The target was phosphoglycerate mutase from Burkholderiales.

Target sequence: MAATRLTLIRHGETDWNHSARIQGHTDIPLNARGRQQAGRMAQALADSAPDVIYSSDLQRAWQTAQALQETTSAPLLPNADLRERCFGVLQGQTIEQICAQDATLAKAFKSRDAAYRPPGGESMQMFRDRVLHAVDQLAARHAGQHIVLVAHGGVLDILYRHAAGLDLQVSRSWVIENTSIHRMLWAAGTLTLLAWGDVAHLDALAETAPQHYV

Starting minibinder sequence: MRFYEPRVRRLAEEMRERDREAYEIYREFERIAEILKDDERLNRQAEAILDAYEEQGKIREAFRVLHNTFYIRLGHHPKLSHLAKAFRRYR

Folding the sequences together gives this model.
């Protein structure tokens, strides 16, 4: 039975990562540092061309994936089901701003209640189901192949939890940095962690921005 | 429960003389696997790993991935995660 090898990449830095603002479906592009990170990531993988690159269609992911397409010449295809969680009305705000405006909303958001839906957005449960379905479909299409998925911190977090057997409310202790490289194996509907959090390509760059992707 | 265990043991015995490092990785993996022997999700993951890597003849890599997979699961165990400190990491 042929398995699918998955390489997962979190998009490069944006100005909203730096300012701790909730991005979600807001289409913020890479900043200058994010473009440097994407270039470093693309060079690190240049000799490991995948059969195809799938990317979230949000600019920050797409721009990161384009760097990899340039060094590997692999086909690059968009997939909107790889987008970050939609946060609806919370998008564009910091946690500080949410707390100042609505204590009930802030408490609901901070509790990590998996069923909570920000108005106009997705619950963690809806988001998980979307991500797992998308990855299952893509991996099944590429049995025996190597594919790259360029996506977002929330997407990679869902996939980690699924492979590790963790529910949505377990506190996160794993790190997902901008352009970090992660590897998984998909076989017959089973997703397995192979390697997590490779940032060797970022050596000698200045310290990365804080990890804000919720 | 661990239907894969005779398979991995045979592969490890083949490696014992050929690749001491691979055999040491197997030994660490087996200690964790015994702790987590009733985890059916891990048992399915172990079979998928062996199928993927044995076919390619990459047995040391299979053992590294097995160990890493079980090590990560142990580190998240609600009652036994403190035991992870006793085991090596392989990257």
């Amino acid at each position: 039975m042929a398995a699918t090898r998955l390489t997962l990449i979190r998009h490069g830095e944006t100005d909203w990562n730096h300012s701790a603002r909730i991005q979600g479906h807001t289409d913020i592009p890479l900043n200058a540092r994010g473009r440097q990170q994407a270039g470093r990531m693309a060079q690190a993988l240049a000799d490991s061309a995948p059969d195809v690159i799938y990317s979230s269609d949000l600019q920050r992911a797409w721009q990161t994936a384009q760097a990899l397409q340039e060094t590997t010449s692999a086909p690059l295809l968009p997939n909107a089901d790889l987008r970050e969680r939609c946060f609806g009305v919370l998008q564009g705000q910091t946690i500080e701003q949410i707390c100042a405006q609505d204590a009930t909303l802030a408490k609901a958001f901070k509790s990590r209640d998996a069923a909570y839906r920000p108005p106009g957005g997705e619950s963690m449960q809806m988001f998980r189901d979307r991500v797992l379905h998308a990855v299952d479909q893509l991996a099944a299409r590429h049995a025996g192949q190597h594919i790259v998925l360029v996506a977002h911190g929330g997407v990679l977090d869902i996939l980690y939890r699924h492979a590790a057997g963790l529910d949505l409310q377990v506190s996160r202790s794993w790190v997902i940095e901008n352009t970090s490289i992660h590897r998984m194996l998909w076989a017959a509907g089973t997703l397995t962690l192979l390697a997590w959090g490779d940032v060797a390509h970022l050596d000698a760059l200045a310290e990365t921005a804080p990890q804000h992707y919720v | 429960m661990r239907f894969y265990e005779p398979r991995v043991r045979r592969l490890a015995e083949e490696m014992r003389e050929r690749d001491r490092e691979a055999y040491e990785i197997y030994r660490e993996f087996e200690r964790i696997a015994e702790i987590l022997k009733d985890d059916e999700r891990l048992n399915r993951q172990a079979e998928a790993i062996l199928d993927a890597y044995e076919e390619q003849g990459k047995i040391r890599e299979a053992f590294r991935v097995l160990h890493n997979t079980f090590y990560i699961r142990l580190g998240h165990h609600p009652k036994l995660s403190h035991l992870a400190k006793a085991f090596r990491r392989y990257r």

All structures and effects described here were predicted by computation, and none was measured in an experiment.

In trial 1, the binder swap H76->V was predicted to be harmful relative to the starting design, which served as the reference until a variant outranked it. H76, on helix 4, had hydrogen-bonded to target Y160 and rested against Y160, L166 and W174. The valine variant could not be placed reliably on the target, perhaps because a short, branched side chain offers neither the flat ring nor the polar nitrogens of histidine.

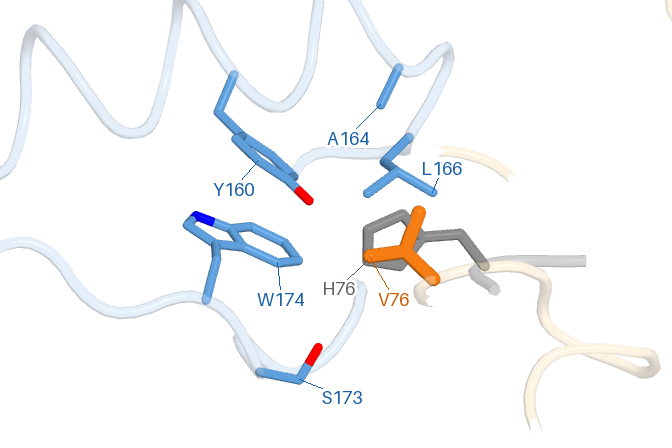
H76->V near target Y160, L166 and W174, with the old side chain in gray, the new one in orange and the target residues in blue. Only one of the repeated predictions is pictured each time, with dashes for its possible hydrogen bonds; only those that persist from model to model count as bonds in the text.

Trial 2, R41->E + R73->F, was computed to be unfavorable. Binder R41, on helix 3, had hydrogen-bonded to the backbone of target H162, and R73, on helix 4, to that of A163 and A164. Neither new side chain normally donates hydrogen bonds, but no dependable complex emerged, and the effects of the swaps could not be separated.

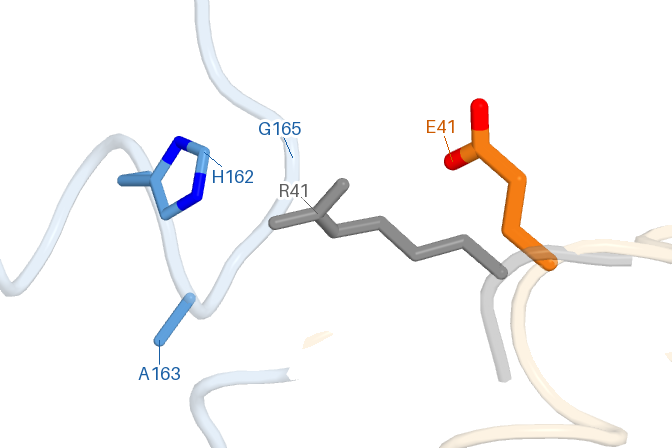
R41->E laid onto the earlier design's pose, beside target H162, A163 and G165.

Y53->A, in trial 3, was predicted to be deleterious. Y53, on helix 3, had only grazed target L194, yet without it the binder's position became uncertain. So slight a contact did not account for the result, although the ring may also have supported the binder's own fold.

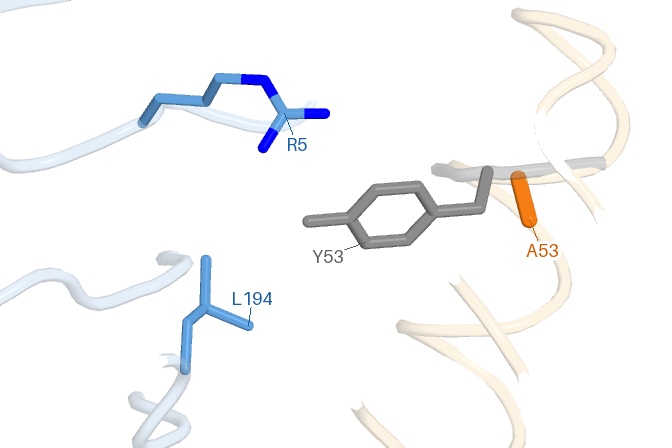
Y53->A superimposed on the earlier design's pose, with target R5 and L194.

Trial 4 introduced Q45->T, which was computed to be unfavorable. From helix 3, Q45 had hydrogen-bonded to the target backbone at A163 and L191 while lying against T190 and T192. The variant had no well-defined binding mode. Threonine is polar but probably too short to bridge these separate stretches of the target chain.

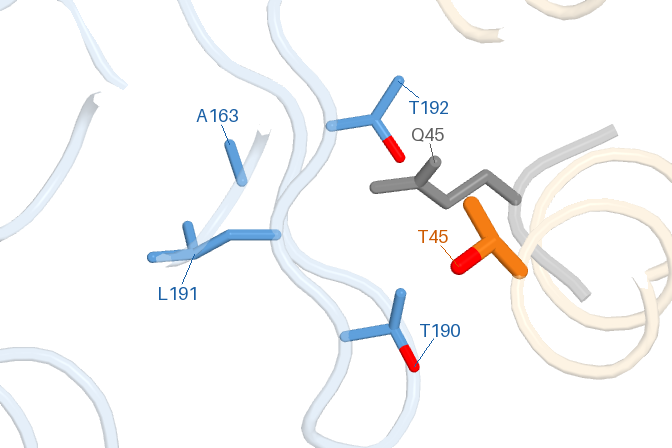
Q45->T among target A163, T190, L191 and T192.

The pair Q45->R + R73->L was predicted to be harmful in trial 5. Both original residues had hydrogen-bonded to the backbone around target A163, and the variant gave no trustworthy pose. Leucine cannot form such bonds with its side chain, while arginine is longer than glutamine and lacks its acceptor oxygen. Either swap could have been responsible.

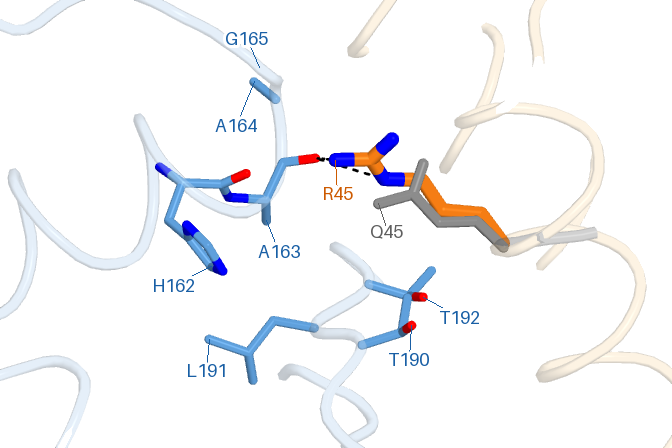
Q45->R with target residues H162 to G165 and T190 to T192.

For H76->W, in trial 6, the predicted effect was deleterious. No reliable arrangement replaced the histidine's contacts with target Y160, L166 and W174. Tryptophan retains an aromatic ring and a hydrogen-bond donor, so the result suggested that ring size or donor placement also mattered here.

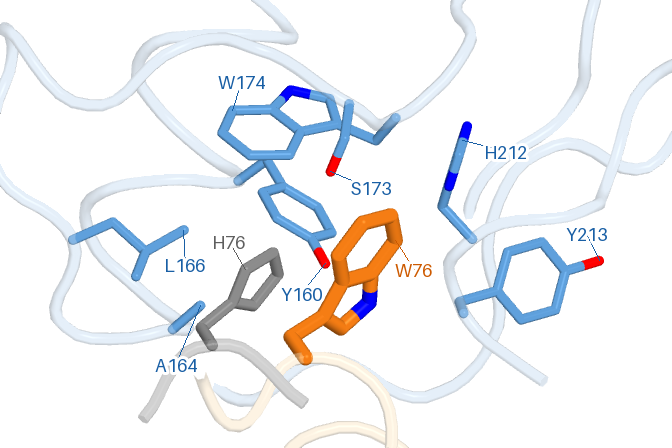
H76->W near target Y160, L166, W174, H212 and Y213.

Trial 7 combined Q45->K + T69->K and was computed to be unfavorable. T69, on helix 4, had sat against target T192 and hydrogen-bonded to the L193 backbone, next to the bond from binder Q45 to target L191. The variant could not be docked with confidence. Paired lysines may have crowded this uncharged stretch of strand with positive charge.

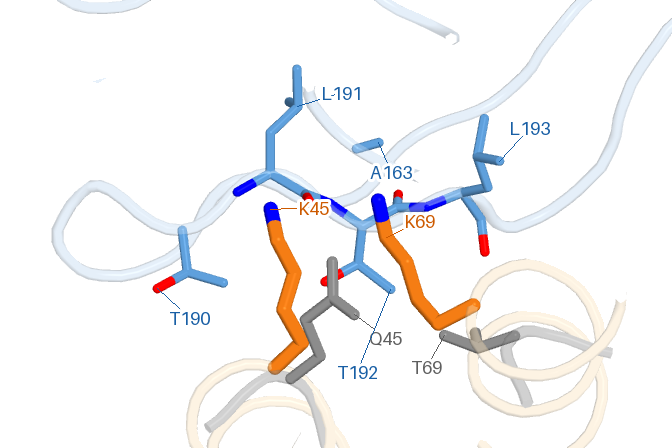
Q45->K + T69->K laid onto the earlier design's pose, beside target A163 and T190 to L193.

In trial 8, Q45->T + Q56->M was predicted to be harmful. Q56, on helix 3, had made no persistent target contact, whereas Q45 had linked target A163 and L191. The complex was poorly defined, as it had been with Q45->T alone, so methionine at position 56 evidently did not compensate.

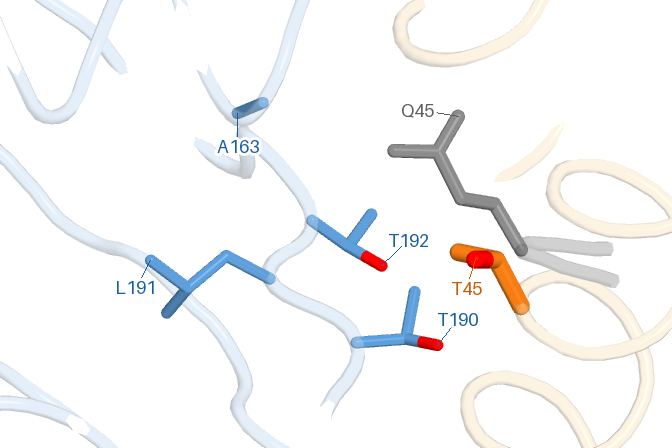
Q45->T facing target A163 and T190 to T192.

T69->L, tested in trial 9, was computed to be unfavorable. It removed the hydroxyl available to the backbone of target L193 and put a larger side chain at the position facing T192. Either the lost polarity or the added bulk could explain why no credible pose was obtained.

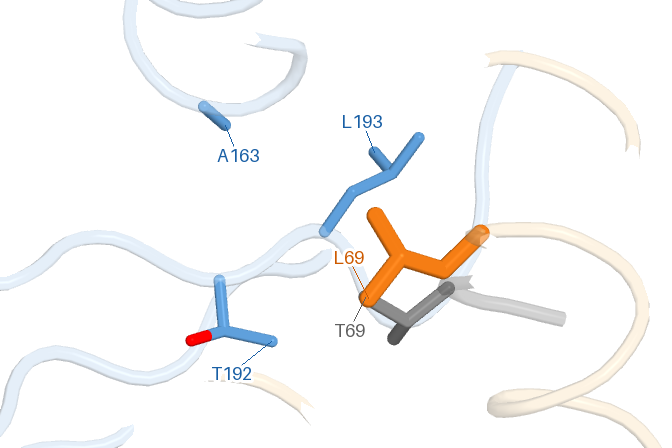
T69->L next to target A163, T192 and L193.

Trial 10, Q56->D + G75->K, was predicted to be strongly beneficial, and the variant became the reference. Where Q56 had lacked a steady partner, D56 formed a salt bridge with target R5. Position 75, on helix 4, made no lasting target contact before or after. Elsewhere, binder R44 gained a hydrogen bond to target T190, and binder H76 lost its packing against Y160. Pairing a carboxylate with R5 was a plausible source of the gain, but replacing glycine may also have stabilized the helix, and neither swap was tested alone.

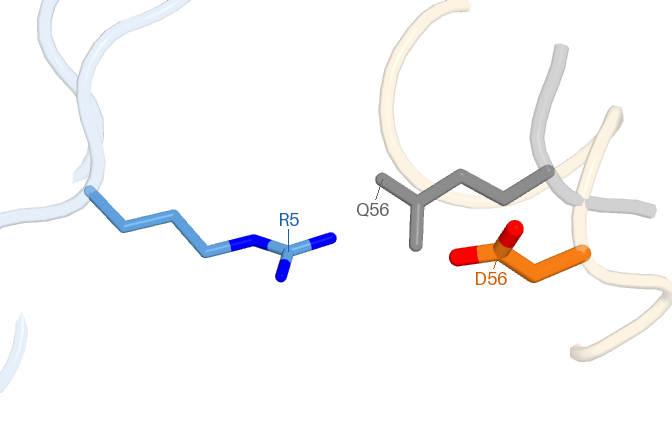
Q56->D opposite target R5.

Against this reference, H76->I in trial 11 was predicted to be severely deleterious. H76 had still leaned on target L166 and W174, and the isoleucine variant found no convincing placement. Together with the valine and tryptophan results, this implied that hydrophobicity alone could not stand in for histidine's compact, polar ring.

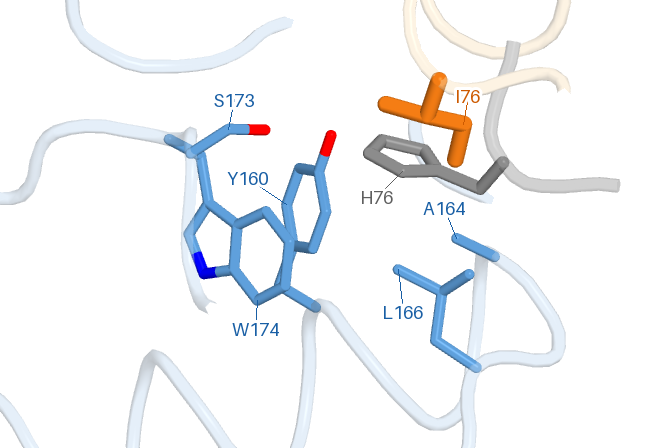
H76->I with target Y160, A164, L166, S173 and W174.

R73->Q was predicted to be helpful in trial 12 and was carried forward. In the reference, R73 had only brushed target A164, and Q73 did the same. Meanwhile, binder R41 moved its hydrogen bond from the backbone of target H162 to that of A163. Removing a nearby positive charge may have let R41 settle more favorably, since the contact at position 73 itself did not explain the gain.

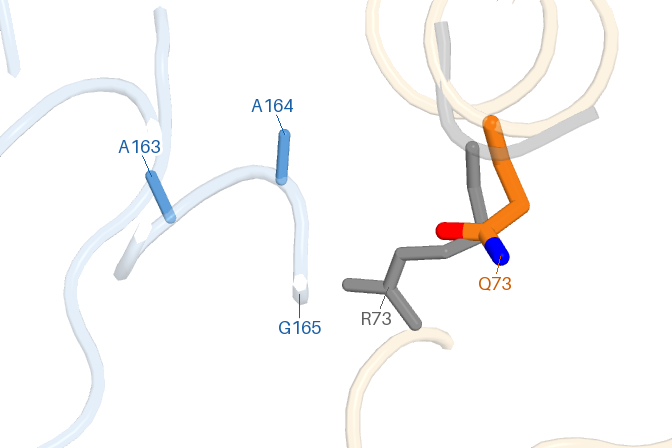
R73->Q beside target A163, A164 and G165.

Trial 13 tested Q45->M, which was computed to be highly unfavorable. Q45 had retained its hydrogen bonds to the backbone of target A163 and L191 and its contact with T192, while the variant yielded no reliable complex. Methionine has similar reach but no amide, which pointed to hydrogen bonding as the main requirement at this position.

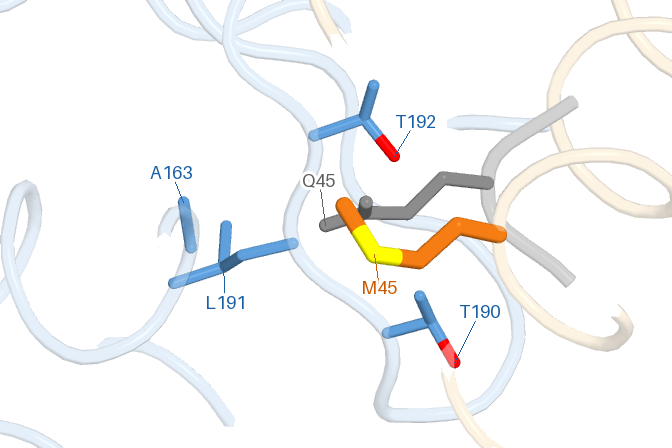
Q45->M near target A163, T190, L191 and T192.

In trial 14, R91->H was predicted to be very harmful. Neither residue at the binder's C-terminal position held a steady contact with the target. The variant even regained contacts that had lapsed in the reference model: the salt bridge from binder D56 to target R5 and the hydrogen bond from binder T69 to the L193 backbone. The contacts therefore left this result unexplained.

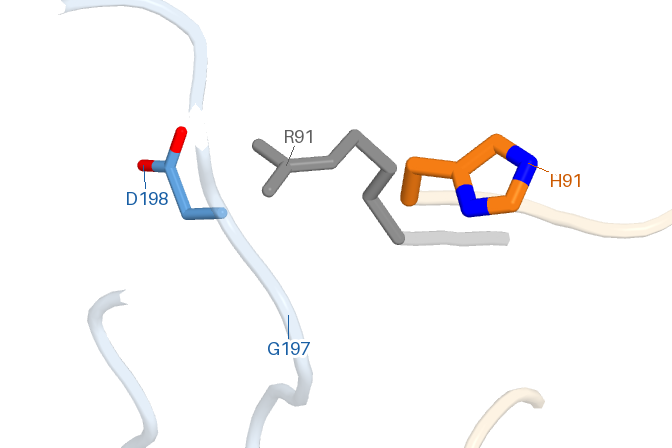
R91->H with target G197 and D198.

The combination A48->I + A52->Y, in trial 15, was computed to be favorable and gave the next reference. On helix 3, A48 had scarcely reached target L185 and A187, whereas I48 fitted against both and against T190. A52 had touched target L185 and hydrogen-bonded through its backbone to R5, and Y52 lay against both residues. The larger side chains probably covered the target's strands more fully, outweighing the loss of a hydrogen bond from binder H76 to target Y160. Their individual contributions were not resolved.

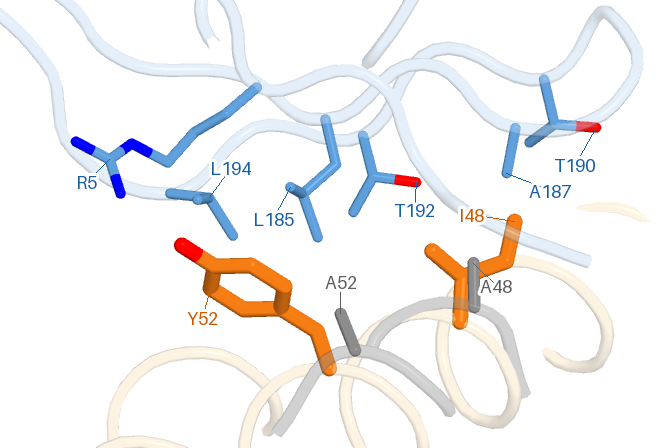
A48->I + A52->Y over target R5, L185, A187 and T190.

Trial 16, R64->K + I72->F, was predicted to be strongly deleterious. On helix 4, K64 gave up the arginine's marginal contact with target L194. I72 had lightly touched target Y160, A164 and L193, while F72 pressed against L193, A195 and W196 and made a backbone hydrogen bond to Y160. Binder Q73 gained packing on target A164, but binder Y53 and H76 lost theirs on L194 and L166, respectively. The phenyl ring may have won its contacts by displacing more useful ones, although a cost from K64 could not be excluded.

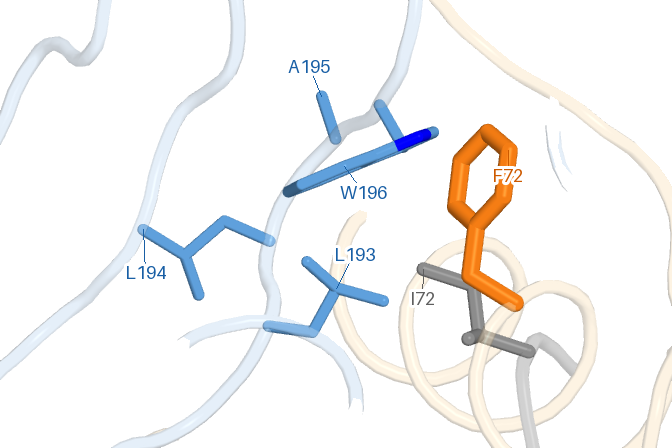
I72->F with the old binder laid onto the new pose, beside target L193 to W196.

For Q45->L + Y52->M, in trial 17, the computed effect was highly unfavorable. The swaps removed the amide that had bonded to target A163 and L191 and the ring that had covered R5 and L185, and the binder's placement became unreliable. Earlier swaps at position 45 made the glutamine's loss a likely cause, but the share due to M52 was unknown.

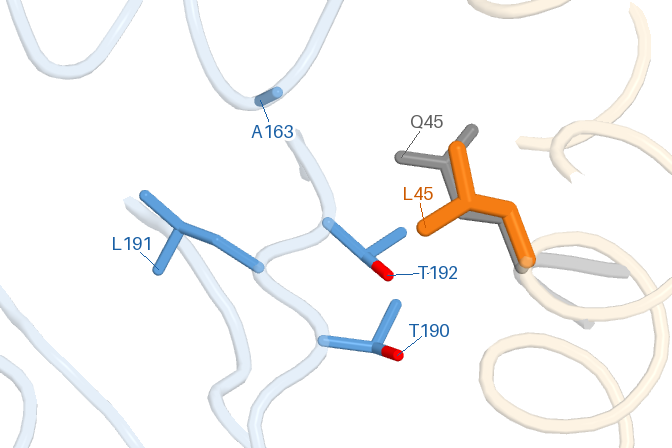
Q45->L superimposed on the earlier design's pose, with target A163 and T190 to T192.

In trial 18, R44->E + R91->E was predicted to be neutral, and the reference was retained. R44, on helix 3, had hydrogen-bonded to and rested on target T190, which E44 only skimmed. E91 lost the arginine's faint contact with target W196. Unless the swaps offset each other, neither arginine was essential, so lost charge alone seemed unlikely to explain the earlier R91->H result.

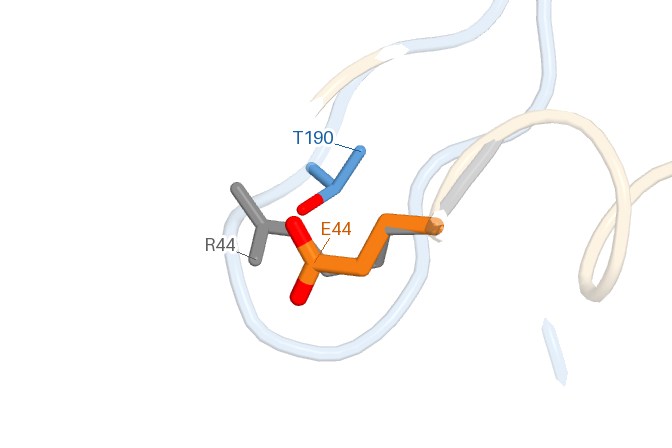
R44->E next to target T190.

The best design overall was the trial 15 variant, which carried A48->I + A52->Y + Q56->D + R73->Q + G75->K. It ranked far above the starting design, and its interface was predicted with confidence.

Final minibinder sequence: MRFYEPRVRRLAEEMRERDREAYEIYREFERIAEILKDDERLNRQAEIILDYYEEDGKIREAFRVLHNTFYIQLKHHPKLSHLAKAFRRYR

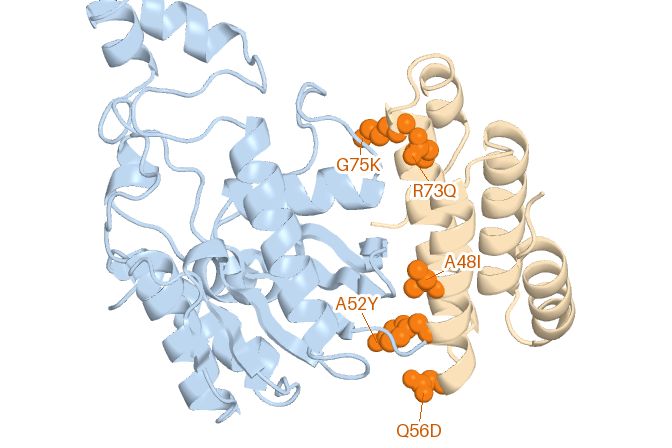
The whole final complex, with the target in pale blue, the binder in pale orange and side chains that differ from the start as orange spheres.

Overall, the predictions favored a binder that combined hydrogen bonds to the target backbone with packing across its strands. On helix 3, they favored glutamine at position 45, bridging target A163 and L191; every variant that replaced it ranked lower. Nearby, binder R41 bonded to the backbone of target A163 and A164. Isoleucine at 48 and tyrosine at 52 were preferred, as a pair, to alanines over target L185, A187 and R5. Binder I49 covered target T192, and binder Y53 and V65 covered L194. On helix 4, histidine at 76 suited target L166 and W174 better than valine, isoleucine or tryptophan, and glutamine was preferred to arginine at 73. Aspartate at 56 with lysine at 75 brought a large predicted gain, although the salt bridge to target R5 did not persist in the final model.

The predictions argued against replacing binder Q45 or H76, trimming Y53 to alanine, exchanging T69 for leucine, placing histidine at 91, or combining K64 with F72. Added bulk was favored where alanines faced the target's strands, but new contacts alone did not ensure a better predicted interface.